# Side-chain swaps in a minibinder against a carboxymuconolactone decarboxylase-like protein

The target was a bacterial protein containing a carboxymuconolactone decarboxylase-like domain.

Target sequence: MKTFRRRIYHGPADLRADFSYISQHRTLVRRAMRELISHAFRERLMLVVTEVNGCRYCSYYHAREALKSGISSAELAALLAGQIPADAPAGEHVALAYAQHWAETDAHPDPEAVQKLIETYGEEKAAAIDLILRMIRVGNLLGNTADYLLYRLSFGRLGVRENEAQFSV

Its site was mostly helical, mixing hydrophobic side chains with several arginines.

Starting 78-residue minibinder: MFFFRDLDERTRRRFRRFLDSYDDDDEEDEERFVEVLRRFFGFSDPEALRFLVRFMREEDGGLLDLLRRFLIFMLDFQ

A model of the two together, with the target as the first chain:
Amino acid sequence: MKTFRRRIYHGPADLRADFSYISQHRTLVRRAMRELISHAFRERLMLVVTEVNGCRYCSYYHAREALKSGISSAELAALLAGQIPADAPAGEHVALAYAQHWAETDAHPDPEAVQKLIETYGEEKAAAIDLILRMIRVGNLLGNTADYLLYRLSFGRLGVRENEAQFSV
Amino acid sequence: MFFFRDLDERTRRRFRRFLDSYDDDDEEDEERFVEVLRRFFGFSDPEALRFLVRFMREEDGGLLDLLRRFLIFMLDFQ
């Protein structure tokens, strides 16, 4: 049965929405990447989202980046198991829980969760966190969509097997 | 993954220039696009990326052009 459990883009509209949102906030993207969100915080957020979306390419890459940023092997193991590490900085816990919920709702989080994020970090840093989540979503879903298309192509070769059944005479 | 990490300035300018001049009808440009995507994803199978490029080129709504413009946008923030 179709057990491709990884999240994919189902049409161009969702991809356009993600690109549009990121493009409309280019100044904040620069600030998020350069000053508002540390390398380690960014990698924790991205691994949380990646584990929900299931992107193997992104998981491997961001595991390597997490180690470079000083995230411990024990913390990384928890993140790769889909857990929010207890020893992550206390100030990040609201954001990491939000990232998991955000990804689980396919980028449509509950309004209460959005409000808690804003109350915790202020509007600018909350928007920076949201942009980081949307950027990793693009990477995750594009990679998964490529894998899904190759998966479909493999099943499109079933017609060759009907010719092989004739050979068993 | 923040997109093109560890890209030196020469490579960034080369990718930027290529994406501006990308030609759907040039087979060598397809392989160059795959190279850009491989650096964007960091560790992606070139075969899967090649298929993705071909699929997006044929998809309605100009998805490959949308991805091209997004990559330009990201290079400009590196």

All structures and binding effects described here were predicted, not measured. Each variant was made from, and compared with, the baseline: the best design up to that point.

## Variant 1: M1R and F77R

Binder Met1 made a backbone hydrogen bond to target His62, and Phe77, in helix 4, rested against target Arg30. The variant ranked lower and was dropped. It could not be placed reliably on the target, leaving no contacts to explain why.

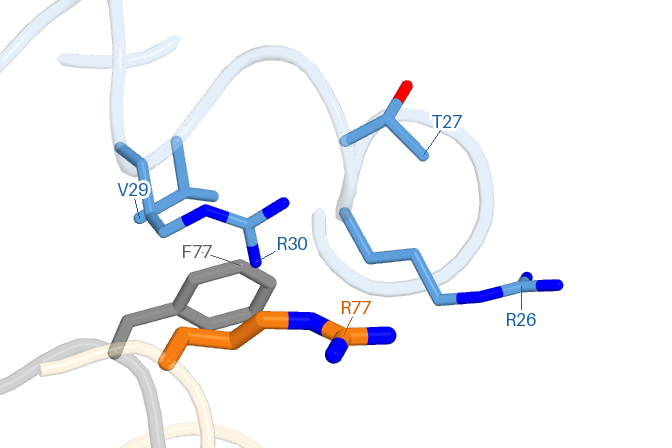
F77R beside target Arg26, Thr27, Val29 and Arg30, with the old side chain gray, the new one orange and target residues blue. Dashes in these pictures mark polar contacts in a single prediction; some don't hold up in repeat predictions, and the text doesn't count them.

## Variant 2: F77V

Binder Phe77, against target Arg30, became valine. The predicted effect was large and positive, making this the baseline. Val77 touched target Arg26, Val29 and Arg30, suggesting that a compact hydrophobic group fitted among them better than a ring.

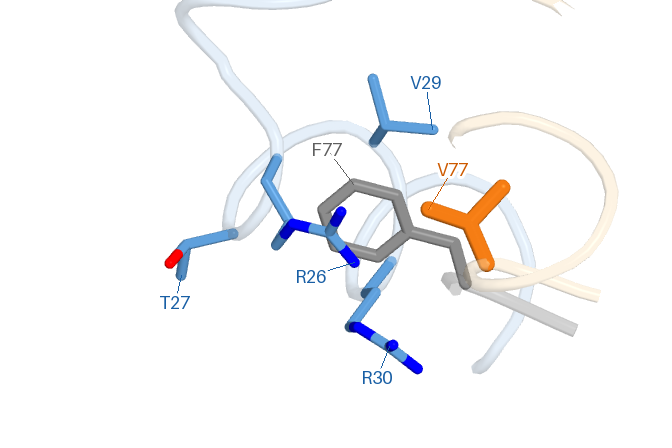
F77V beside target Arg26, Thr27, Val29 and Arg30.

## Variant 3: F15Y and V77F

Binder Phe15, in helix 1, had no steady target contact, while Val77 met target Arg26, Val29 and Arg30. The pair came out far behind in the prediction. Tyr15 also lacked steady contacts. Phe77 reached target Met33 and Arg34 but left Arg26. Undoing F77V probably explained the loss.

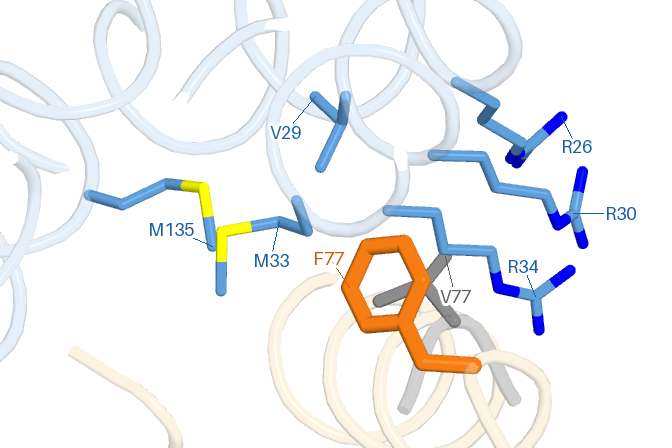
V77F among target Arg26, Val29, Arg30, Met33 and Arg34.

## Variant 4: R5G and A48P

Binder loop residue Arg5 formed a salt bridge with target Glu65 near the like-charged target Arg42. Ala48, in helix 3, touched target Ala146 and Leu150. The ranking was essentially unchanged, and the baseline stayed. Gly5 made a backbone hydrogen bond to target Tyr61, while Pro48 only grazed the surface. Gains and losses may have cancelled.

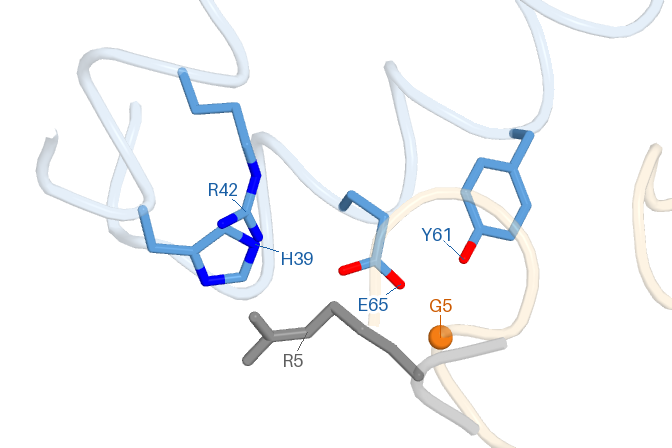
R5G near target His39, Arg42, Tyr61 and Glu65.

## Variant 5: F41W and V77E

Binder Phe41, in helix 2, covered target Gly139 and Leu142, and Val77 sat against target Arg26, Val29 and Arg30. This variant underperformed badly in silico, although Trp41 hydrogen-bonded to the target's Gly139 backbone and Glu77 paired with target Arg30. Helix 4 lost contacts with target Phe19 and Ile22, so the polar gains may not have repaid the lost packing.

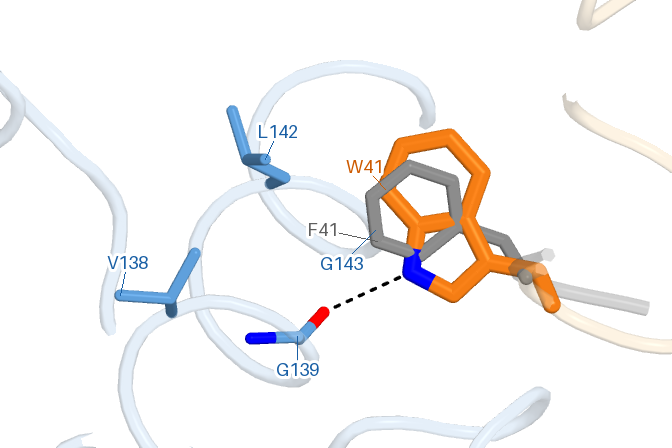
F41W beside target Val138, Gly139, Leu142 and Gly143.

## Variant 6: E59I and L67I

Binder loop residue Glu59 brushed target Pro12, and Leu67, in helix 4, leaned on target Phe19. The predicted effect was strongly negative. No dependable binding arrangement emerged, so the cause remained unclear.

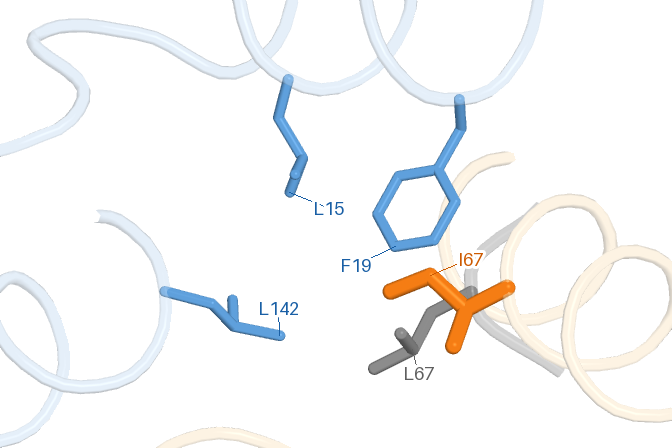
L67I near target Leu15, Phe19 and Leu142.

## Variant 7: R5D and S44P

Binder Arg5 lay near target Arg42 and Glu65, and loop residue Ser44 hydrogen-bonded to target Tyr57. The variant came out about level in the prediction and was not kept. Asp5 paired with target Arg42, and Pro44 lay against target Tyr57, apparently trading old interactions for comparable ones.

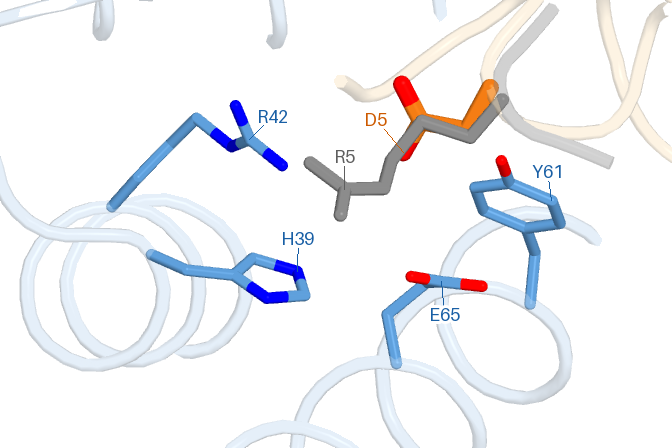
R5D near target His39, Arg42, Tyr61 and Glu65.

## Variant 8: F43L and L66D

Binder loop residue Phe43 touched target Tyr57 and Gly143, while Leu66, in helix 4, touched target Arg16 and Phe19. The pair outperformed the baseline in silico, and both swaps were kept. Leu43 met target Tyr57, Tyr60 and Tyr61. Asp66 retained both neighbours and added a salt bridge to target Arg16. That charge pairing plausibly helped, though neither swap was tested alone.

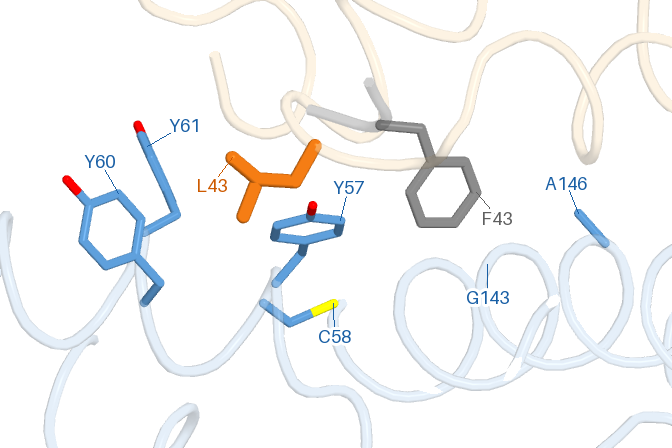
F43L among target Tyr57, Tyr60, Tyr61 and Gly143.

## Variant 9: L52I

Binder Leu52, in helix 3, contacted target Ala146. The isoleucine version was expected to be a weaker binder. That contact survived, but binder Phe41, Leu43 and Val77 lost target Gly143, Tyr57 and Arg30, respectively, while other contacts formed. Branching nearer the backbone may have shifted the fit.

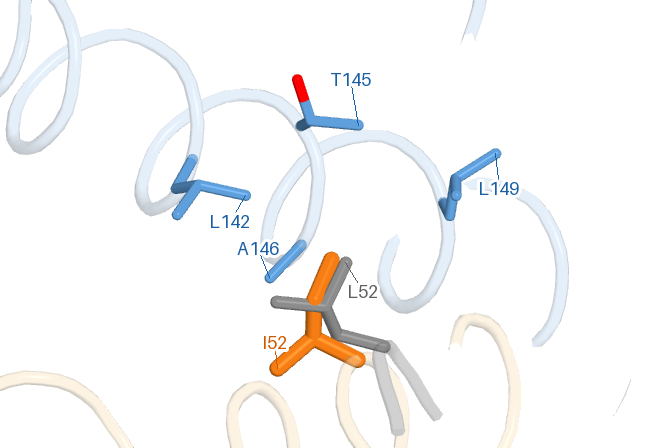
L52I beside target Leu142, Thr145, Ala146 and Leu149.

## Variant 10: D45N and F51A

Binder loop residue Asp45 skimmed target Leu150, and Phe51, in helix 3, lay on target Leu150 and Leu153. The variant ranked higher and became the baseline. Asn45 met target Tyr57, while Ala51 made only glancing contact. Binder Phe41 gained target Val138, and Ala48 gained target Asp147. Removing bulk, charge or both perhaps let this region settle better.

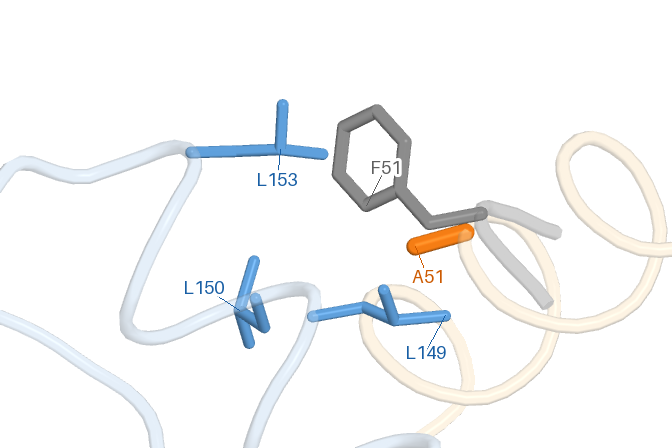
F51A beside target Leu149, Leu150 and Leu153.

## Variant 11: F2D and A48P

Phe2, in the binder's opening loop, touched target Met33 and Arg42, and Ala48 touched target Ala146, Asp147 and Leu150. The prediction put this pair far behind. Asp2 hardly reached target Glu43 and Glu65, both like-charged, and Pro48 lost target Asp147. Either loss of packing could have been responsible.

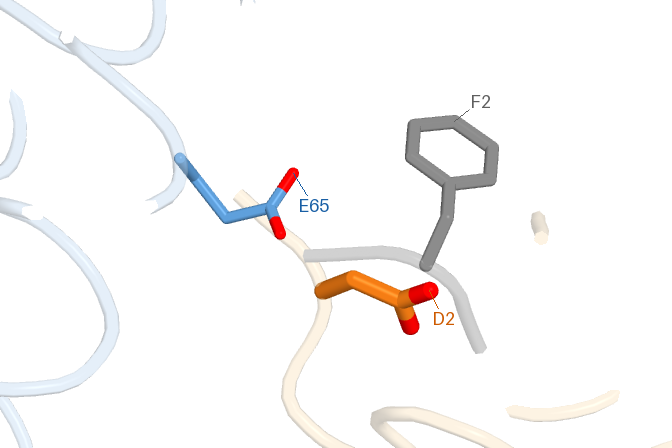
F2D near target Glu65, with the old binder overlaid on the new pose.

## Variant 12: F3N and A48P

Binder loop residue Phe3 nestled against target Met46 and Met135, with Ala48 again on target Ala146, Asp147 and Leu150. The variant ranked far lower. Asn3 left the methionines and hydrogen-bonded to target Tyr61, while Pro48 exchanged target Asp147 for Tyr57. Lost hydrophobic contact may have mattered, but could not be separated from the proline's effect.

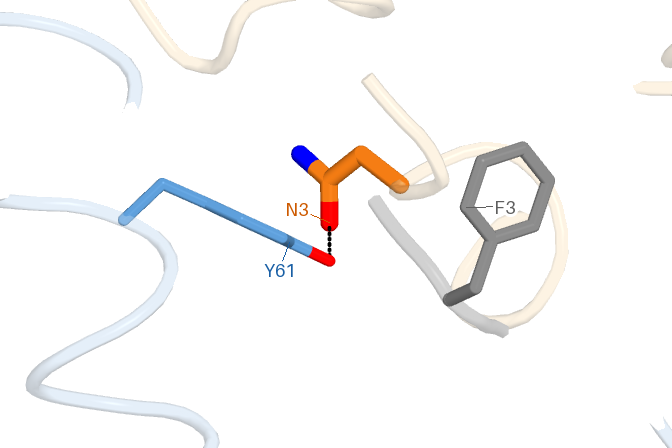
F3N near target Tyr61, with the old binder overlaid on the new pose.

## Variant 13: L63D and F73Y

In binder helix 4, Leu63 touched target Pro12, Leu15 and Arg16, and Phe73 touched target Ile22, Ser23 and Arg26. The result was expected to be a much weaker binder. Asp63 formed a salt bridge with target Arg16, and Tyr73 hydrogen-bonded to the target's Arg26 backbone, but both lost their other partners. Polar bonds seemed a poor substitute for that packing.

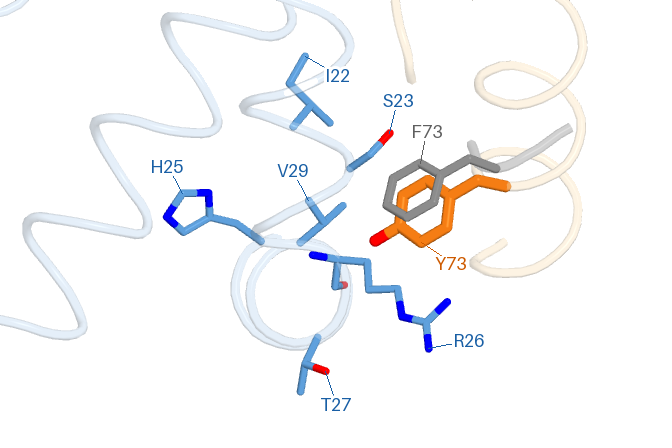
F73Y beside target Ile22, Ser23, Arg26 and Val29.

## Variant 14: F3R and L43A

Binder Phe3 contacted target Met46 and Met135, and Leu43 now rested on target Gly143. The predicted effect was negative. Arg3 lay against target Tyr61 instead, and Ala43 scarcely reached target Tyr57. Both swaps removed nonpolar contact, the likely cost.

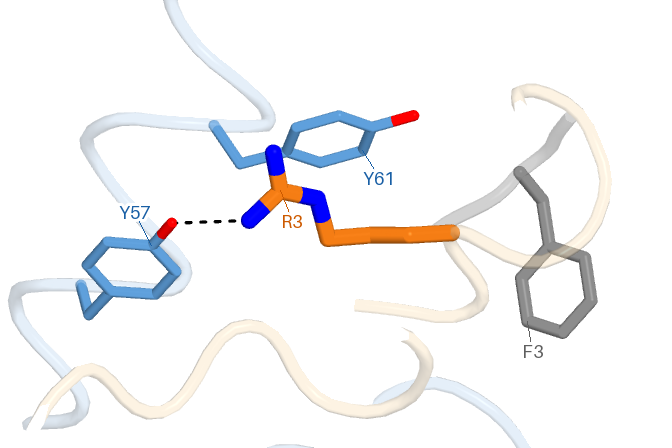
F3R near target Tyr57 and Tyr61, with the old binder overlaid on the new pose.

## Variant 15: E59Q and D66I

Binder Glu59 and Asp66 both formed salt bridges with target Arg16, and touched target Pro12 and Phe19, respectively. The variant underperformed in silico. Gln59 had no lasting contact, while Ile66 lay against target Arg16 and Phe19. Losing both charge pairs probably accounted for the decline.

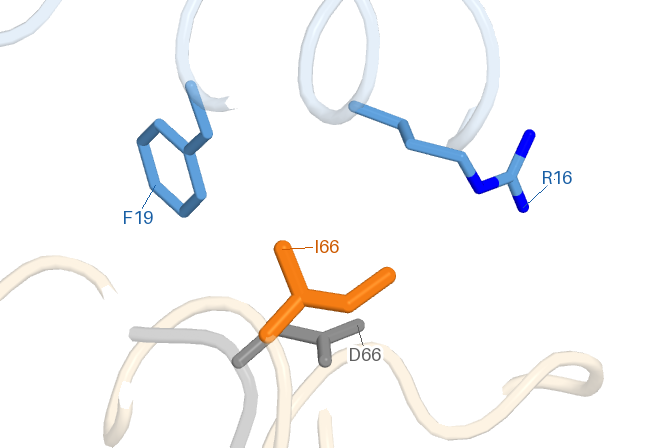
D66I beside target Arg16 and Phe19.

## Variant 16: A48P

Binder Ala48, against target Ala146, Asp147 and Leu150, was swapped alone. The variant ranked far lower. Pro48 lost target Asp147, and binder Phe3, Phe41 and Leu43 lost target Met135, Val138 and Gly143, respectively. Proline's rigid ring may have disturbed this baseline's particular fit, since it was tolerated alongside R5G on an earlier one. It could also have explained variants 11 and 12.

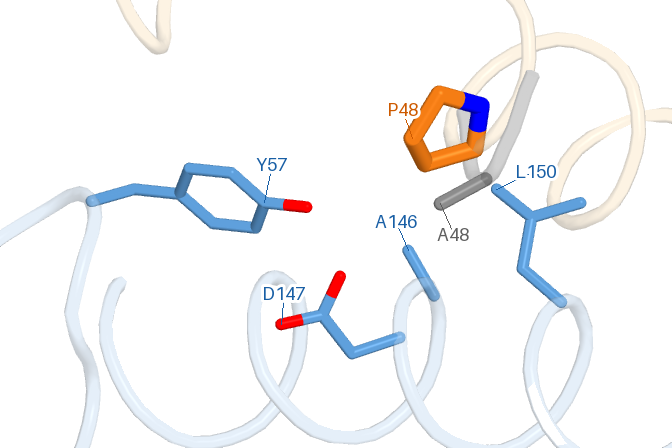
A48P among target Tyr57, Ala146, Asp147 and Leu150.

## The resulting design

Variant 10 was the best overall, carrying F43L, D45N, F51A, L66D and F77V. It ranked far higher than the start, with a confidently predicted interface.

Final sequence: MFFFRDLDERTRRRFRRFLDSYDDDDEEDEERFVEVLRRFFGLSNPEALRALVRFMREEDGGLLDDLRRFLIFMLDVQ

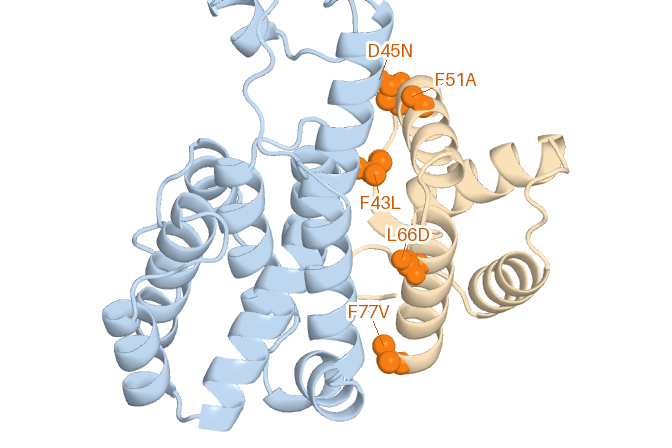
The final complex, with the target pale blue, the binder pale orange and side chains changed from the start as orange spheres.

## What this target wants from a binder

The predictions favored a hydrophobic face on binder helix 4, with Leu63, Leu67, Phe70 and Phe73 along the target stretch from Pro12 to Arg26. Compact valine rather than phenylalanine at binder position 77 was the clearest single gain. Acidic side chains at binder positions 59 and 66 appeared to suit target Arg16, though that evidence came from paired swaps.

A second modelled patch placed binder Phe41, Leu43, Ala48, Leu52 and Phe55 along the target helix from Val138 to Leu150. There the predictions preferred alanine to proline at binder position 48 in the final design, and leucine to isoleucine at 52, while 51 needed no ring when paired with Asn45. Binder Phe2 and Phe3 covered target methionines, although their individual importance remained unresolved.

The predictions generally disfavored replacing well-packed nonpolar side chains with polar ones when the packing was lost, even if a new hydrogen bond or salt bridge appeared.